# Minibinder variants against a DUF507 domain-containing protein

Target, a DUF507 domain-containing protein: MGLSRGKINHLSQLIVDGLENVPGVMFYEDDNDIRLEVVRALNEALKVEDEIDAFVRKKLNSYAKPLPEGSREWDVLYDKFYDEEVDKRLV

Starting binder: SEEEAALEAELGEALREAYAREEADGGVDPEIVELLRSLVEGHAAGKDTPILKLFRPFLKKVMKAVPQ

Structure prediction before any mutation:
């Protein structure tokens, strides 16, 4: 169960506030429109992360003798496959 | 480009500011603290997470780096 709607709204506000406090940027858009776009991007990103995690775990479990989850070798392959899927799906 | 590099540096600073602000509130929501920490560390390492990949094109559309 990912982040609740309330937590997504809270995180989006923290990010917008952080951007507003950085002196090197200006916004072309209204603050509320920016926050709503951050909410949309967060929701999409979290969904994609769950999909990639599930895909990578399915791939790792497809071996005839799967590696134990949490082993060093498992962690190395998980990170490798996860990063590859990120690059394929989010160009 | 120099604009993209400047915006990237500002994103990193914004993520660190958001993390510091949530910590200052006593870490009221540890799930948000952990997510922000992950974003700060991933950005510093140059690792493009899905959140960072989705944020960049959005930020380029709505933000302009201010020349100094």
């Amino acid at each position: 169960m990912g982040l609740s709607r309330g937590k997504i709204n809270h995180l989006s506000q923290l990010i917008v506030d952080g951007l507003e406090n950085v002196p090197g940027v200006m916004f072309y858009e209204d603050d509320n429109d920016i926050r709503l776009e951050v909410v949309r991007a967060l929701n999409e990103a979290l969904k994609v992360e769950d999909e990639i995690d599930a895909f990578v775990r399915k791939k790792l479990n497809s071996y005839a003798k799967p590696l134990p989850e949490g082993s060093r070798e498992w962690d190395v392959l998980y990170d490798k496959f996860y990063d590859e899927e990120v690059d394929k799906r989010l160009v | 480009s120099e604009e993209e590099a400047a915006l990237e540096a500002e994103l990193g600073e914004a993520l660190r500011e958001a993390y510091a602000r949530e910590e200052a509130d006593g870490g009221v929501d540890p799930e948000i603290v952990e997510l922000l920490r992950s974003l700060v560390e991933g950005h510093a390492a140059g690792k493009d997470t899905p959140i960072l990949k989705l944020f960049r094109p959005f930020l380029k559309k709505v933000m302009k780096a201010v020349p100094q």

Every structure, gain, loss and tie described here was computed, not measured.

## The third helix and its neighbours

The first variant, Val62Ile, ranked about level with the starting binder, which remained the incumbent. The longer side chain touched target Ile34 instead of Glu29, while the backbone hydrogen bond to target Tyr28 persisted.

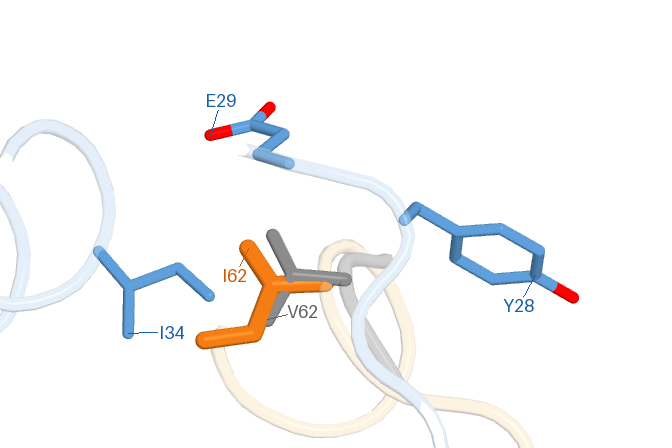
Val62Ile beside target Tyr28, Glu29 and Ile34, with the old side chain gray, the new one orange and target residues blue. Only one of the repeated predictions is pictured each time, with dashes for its possible hydrogen bonds; only those that persist from model to model count as bonds in the text.

Val62Ala also left the modelled interface about as good as before, and was set aside. Alanine gave up target Glu29 but kept the bond to Tyr28, suggesting that the backbone mattered more here than a small change in bulk.

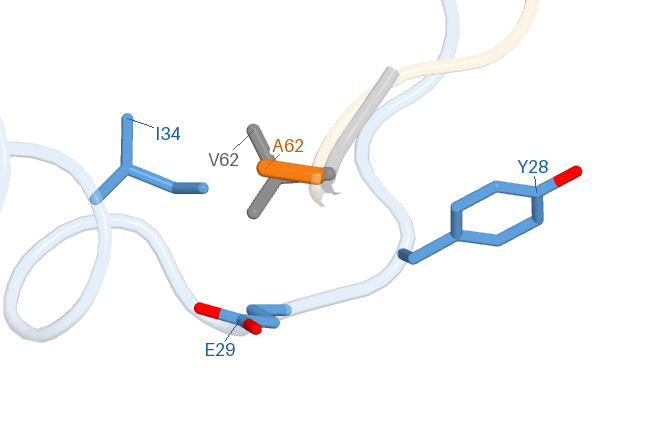
Val62Ala beside target Tyr28, Glu29 and Ile34.

Glu31Asp/Pro50Ile brought no clear predicted change and was not kept. Binder Asp31 preserved the salt bridge to target Lys7 but no longer reached Leu3. Binder Ile50 traded proline's contact with target Leu90 for Val48 and Ile52, exchanging one hydrophobic surface for another.

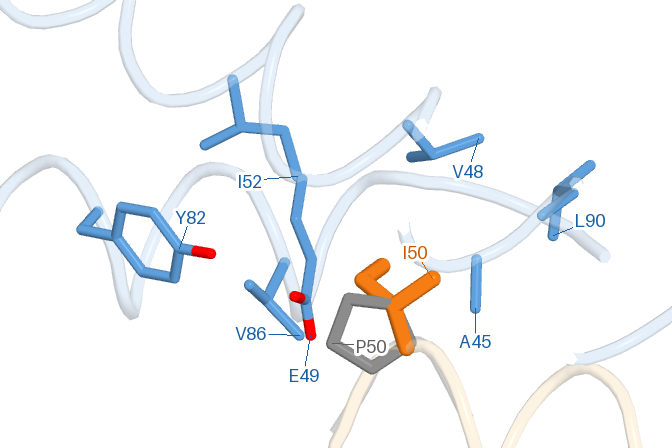
Pro50Ile among target Ala45, Val48, Glu49, Ile52 and Val86.

## The first two helices and nearby contacts

Glu10Arg/Ala14Val tied with the incumbent, which stayed. Binder Arg10 held on to target Val22 but let go of Gly24 and Val25, while binder Val14 reached target Ile15 as well as Gly18 and Leu19. The two effects may have cancelled.

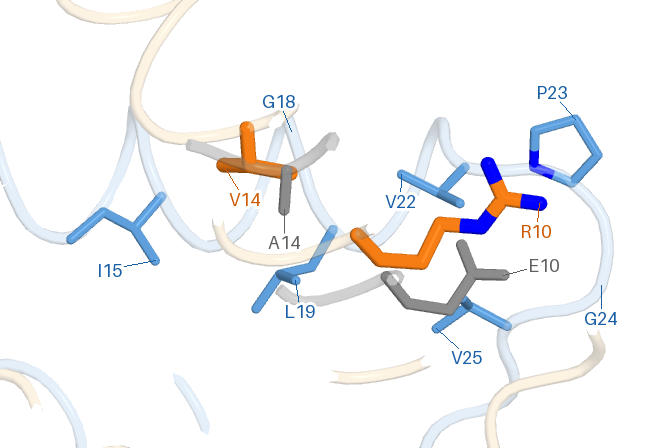
Glu10Arg/Ala14Val facing target Ile15, Gly18, Leu19, Val22 and Val25.

Glu17Asn ranked better and became the incumbent. Glutamate had only rested against target Gly18; asparagine also hydrogen-bonded to its backbone. Glycine leaves the main chain exposed, which probably suited a short amide able to donate a hydrogen bond. Elsewhere, binder Leu59 met target Leu19.

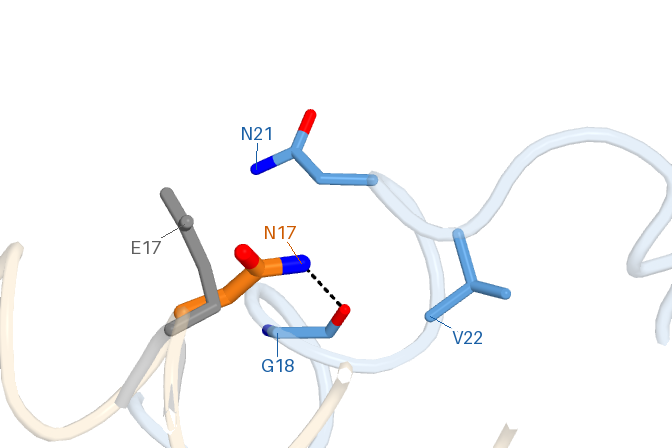
Glu17Asn near target Gly18, Asn21 and Val22.

Asn17Trp/Glu31Trp produced a large predicted loss and was dropped. The swaps removed the side chains bonded to target Gly18 and Lys7. The bulky rings may not have fitted, but the complex could not be modelled reliably, leaving the new contacts and each swap's share unknown.

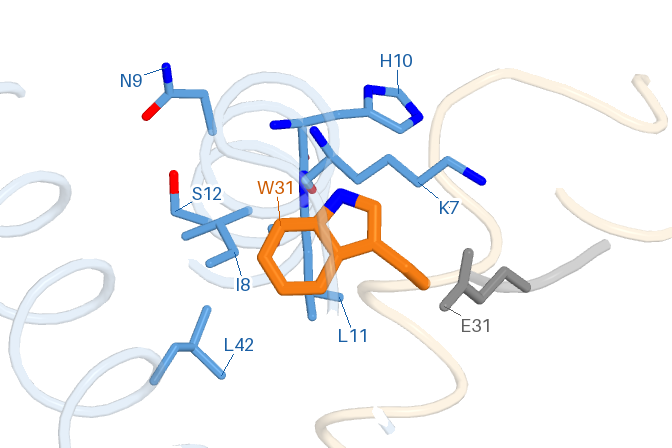
Glu31Trp, superposed on the incumbent's pose, near target Lys7, His10 and Leu11.

With Glu31Asp/Leu54Ala the ranking hardly moved, and the incumbent stood. Binder Asp31 again paired with target Lys7. Binder Leu54 had lain against target Glu44 and Ala45, whereas alanine only grazed Ala41 and Ala45, so the leucine's packing seemed dispensable.

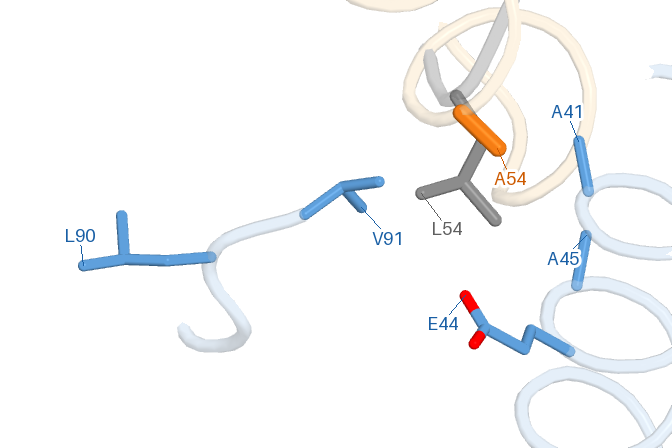
Leu54Ala opposite target Ala41, Glu44 and Ala45.

Glu22Phe was neutral in the predictions and was not adopted. The ring lay against target His10 and Leu14, and that packing may have offset the loss of glutamate's hydrogen bond to the histidine.

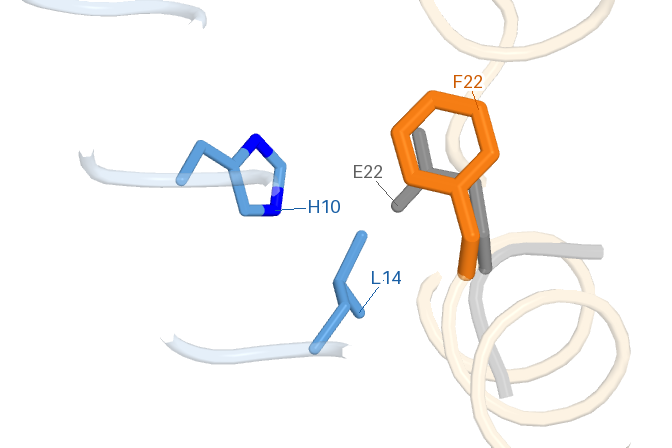
Glu22Phe beside target His10 and Leu14.

Under Ile32Met/Leu35Phe the modelled interface deteriorated, so neither swap stayed. Binder Met32 added target Leu11 to Lys7 and His10; binder Phe35 kept target Leu11 and traded Met1 for Leu3 and Leu46. Binder Asn17, meanwhile, stopped packing against target Gly18. The new side chains may have nudged the helices out of position.

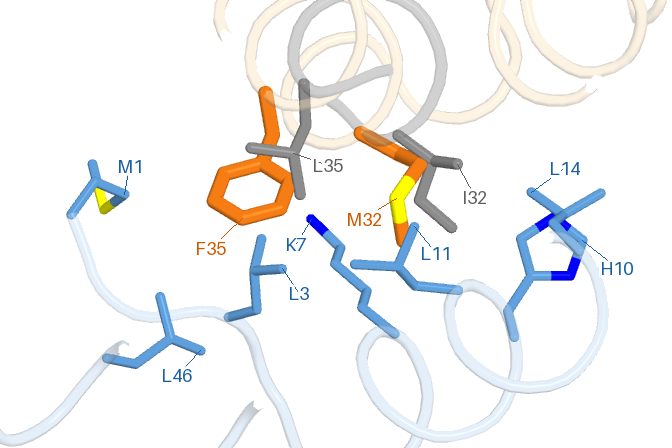
Ile32Met/Leu35Phe among target Leu3, Lys7, His10, Leu11 and Leu46.

## The middle of the third helix

Phe55Leu/Phe58Val ranked far better and took over as incumbent. Binder Phe55 had touched target Ile15, Val38, Ala41 and Leu42, of which leucine kept only Val38. Binder Val58 kept target Glu37 and lost Val38. However, binder Lys61 gained a salt bridge to target Glu37, and binder Ala65 met target Tyr28. Smaller side chains perhaps let the helix settle more comfortably, though neither swap was tested alone.

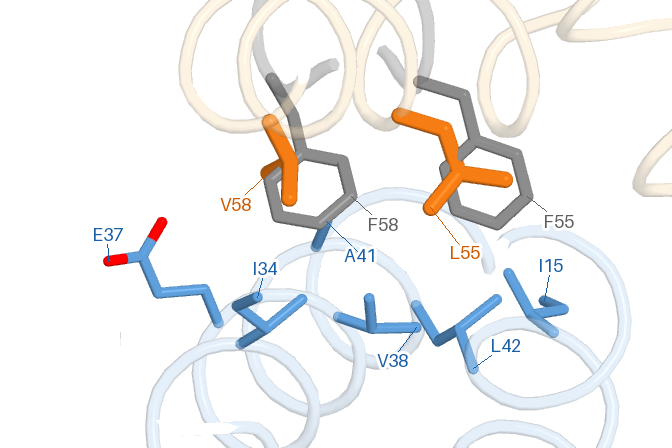
Phe55Leu/Phe58Val facing target Ile15, Glu37, Val38, Ala41 and Leu42.

Leu54His/Ala65Val gave a predicted gain, and both swaps were carried forward. Binder His54 retained target Glu44 and Ala45 and added Ala41 and Val48, while binder Val65 left target Tyr28 and merely brushed Gly24 and Val25. A polar ring plausibly suited that partly charged, partly hydrophobic patch, but the credit could not be divided.

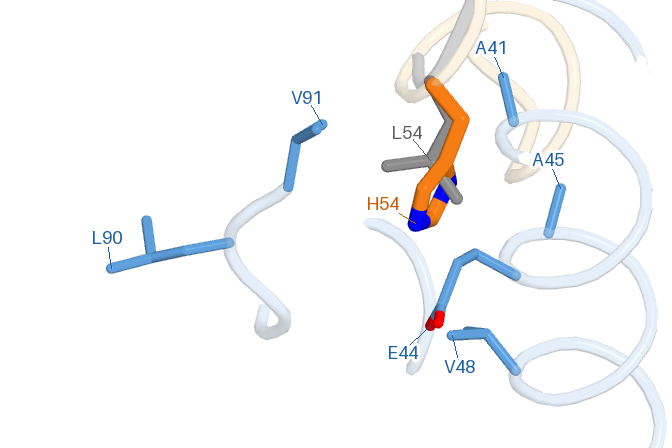
Leu54His against target Ala41, Glu44, Ala45 and Val48.

## Around the target's strand

Glu10Val ranked far worse, leaving the incumbent in place. Glutamate had touched only target Val22; valine also reached Gly18 and Leu19. Binder Ala14 moved from those two residues to target Leu14, and binder Glu13 also changed partners. The first helix appeared to have slipped in this model, which may have mattered more than valine's own chemistry.

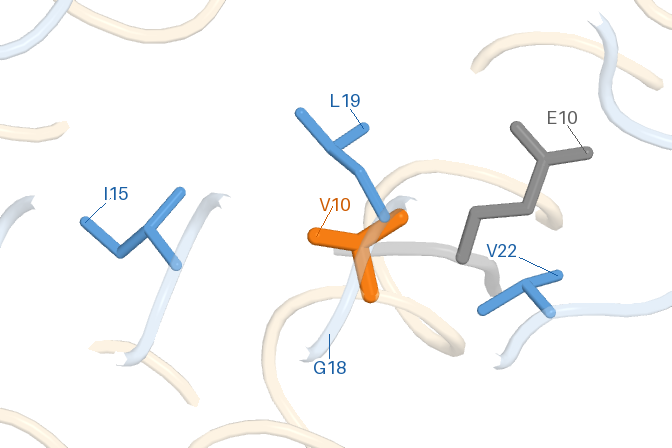
Glu10Val near target Gly18, Leu19 and Val22, with the old binder superposed on the new pose.

A predicted loss followed Asn17Tyr/Val62Phe, which was discarded. Binder Tyr17 hydrogen-bonded to target Asn21 instead of the Gly18 backbone. Binder Phe62 kept its bond to target Tyr28 and spread from Ile34 onto Glu29 and Glu37. Either losing asparagine's bond or adding bulk could have been responsible.

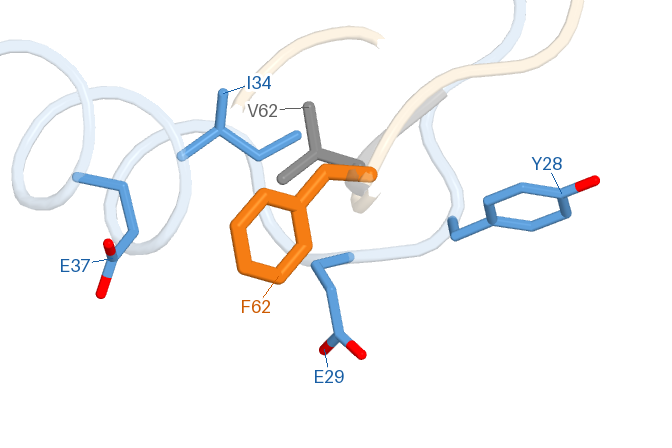
Val62Phe among target Tyr28, Glu29, Ile34 and Glu37.

Pro57Val/Lys61Asp made little difference to the ranking and was left behind. Binder Val57 skimmed target Val91, where proline had made no lasting contact. Binder Asp61 lost the salt bridge to target Glu37 and scarcely reached Tyr28, suggesting that the bridge was not essential.

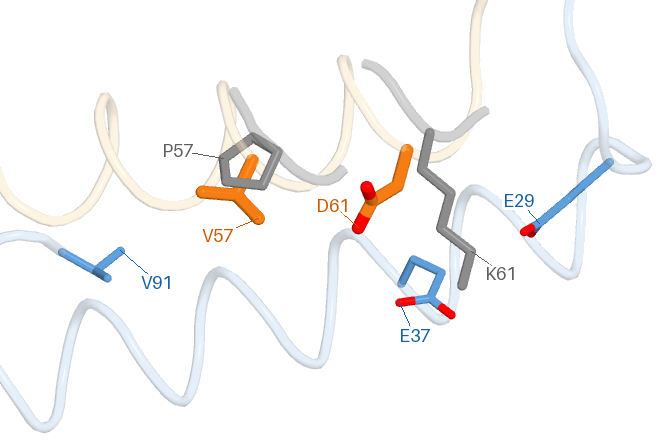
Pro57Val/Lys61Asp near target Glu29, Glu37 and Val91.

With Glu10Val/Glu22Ala the modelled interface improved, making this variant the incumbent. Binder Val10 now lay against target Val22 and Val25, a hydrophobic match. Binder Ala22 gave up the hydrogen bond to target His10 and hardly touched Leu14, while binder Val28 gained contact with that histidine. Since Glu10Val alone had ranked far worse, Glu22Ala made the difference in this pairing. It may have let the helix sit differently, but its value without the valine was untested.

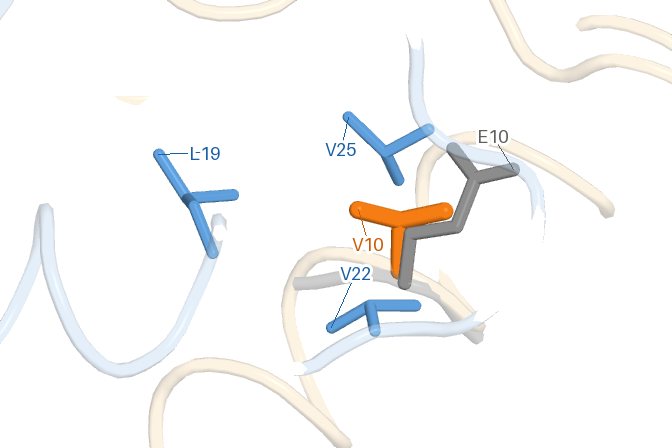
Glu10Val beside target Leu19, Val22 and Val25.

## Contacts near the target's termini

Asp29Trp/Val58Tyr made the modelled interface deteriorate sharply and was rejected. Binder Trp29 hydrogen-bonded to target His10 but forfeited aspartate's salt bridge to Lys7. Binder Tyr58 added target Ile34 to Glu37. The lost charge pair and the return of a ring at binder position 58 were both plausible causes.

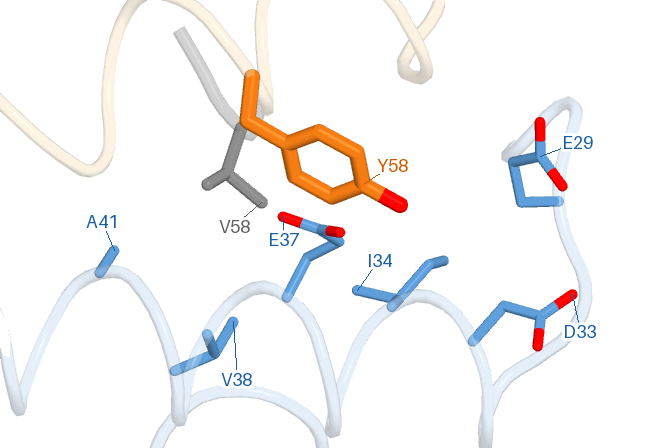
Val58Tyr near target Ile34, Glu37 and Val38.

Tyr19Leu/His54Leu ranked alongside the incumbent without replacing it. Neither residue at binder position 19 consistently touched the target. Binder Leu54 kept target Glu44 and Ala45 and exchanged Ala41 and Val91 for Leu90, which cast doubt on any special need for histidine.

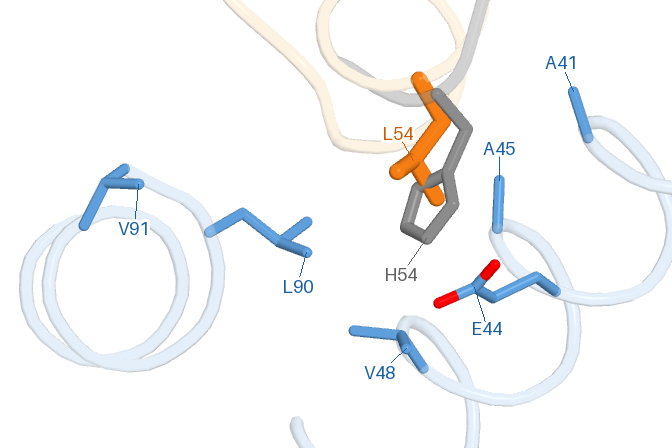
His54Leu among target Ala41, Glu44, Ala45, Leu90 and Val91.

Ile32Trp/Lys53Glu ranked worse and was not retained. Binder Trp32 traded target His10 for Leu3, and neighbouring binder Glu31 lost its salt bridge to target Lys7. Binder Glu53 touched only target Leu90, lacking lysine's hydrogen bonds to the backbone of target Val86 and Arg89. A carboxylate cannot donate such bonds, although either swap could have caused the decline.

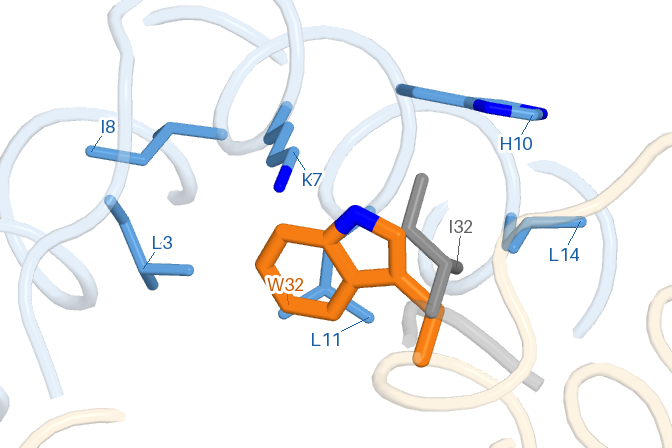
Ile32Trp among target Leu3, Lys7, His10 and Leu11.

Arg21Gln/His54Leu yielded neither a predicted gain nor a loss, so the incumbent held. Binder Gln21 leaned on target Leu14 as arginine had, suggesting that the charge was unnecessary. Binder Leu54 again met target Leu90 in place of Ala41 and Val91.

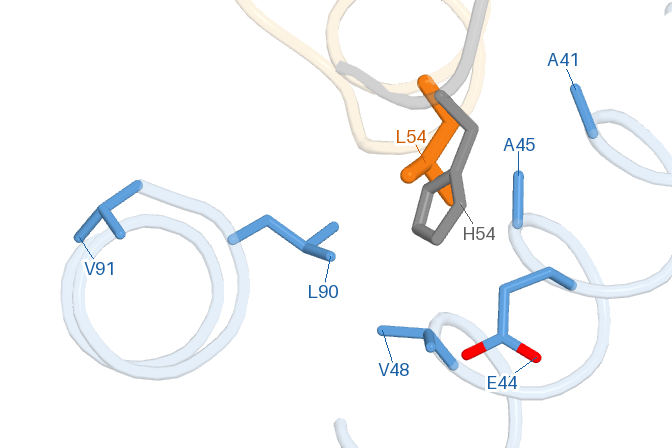
His54Leu, from Arg21Gln/His54Leu, beside target Glu44, Ala45 and Leu90.

## The whole interface

The best design carried Glu10Val/Glu17Asn/Glu22Ala/Leu54His/Phe55Leu/Phe58Val/Ala65Val. It ranked far better than the start, and its interface was predicted with confidence.

Final binder: SEEEAALEAVLGEALRNAYARAEADGGVDPEIVELLRSLVEGHAAGKDTPILKHLRPVLKKVMKVVPQ

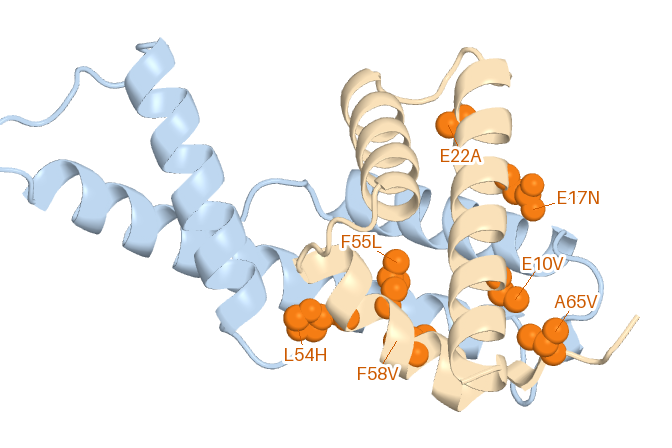
The final complex, with the target pale blue, the binder pale orange and side chains changed from the start as orange spheres.

On the binder's first helix, the predictions favored a short hydrogen-bond donor, Asn17, against target Gly18, and a hydrophobic Val10 only when paired with a small Ala22. On the third helix, they preferred leucine and valine together at positions 55 and 58 over phenylalanines, and accepted histidine or leucine at 54.

The best-ranked binder also kept acidic Asp29 and Glu31 beside target Lys7, aliphatic Ile32 and Leu36 on target Leu11, and Pro50 and Ile51 over target Ala45. Binder Lys53 donated hydrogen bonds to the target's C-terminal backbone, and the main chain of binder residues 62, 64 and 66 paired with target Tyr28, Met26 and Gly24.

The predictions mainly disfavored added bulk and lost polar anchors. Variants with new aromatic rings at binder positions 17, 29, 31, 32, 35, 58 or 62 all ranked worse, although always as paired swaps, and a ring at 22 was tolerated. Modest side chains that preserved the bonds to target Lys7 and the target's backbone generally fared better in the models than large ones that touched more of its surface.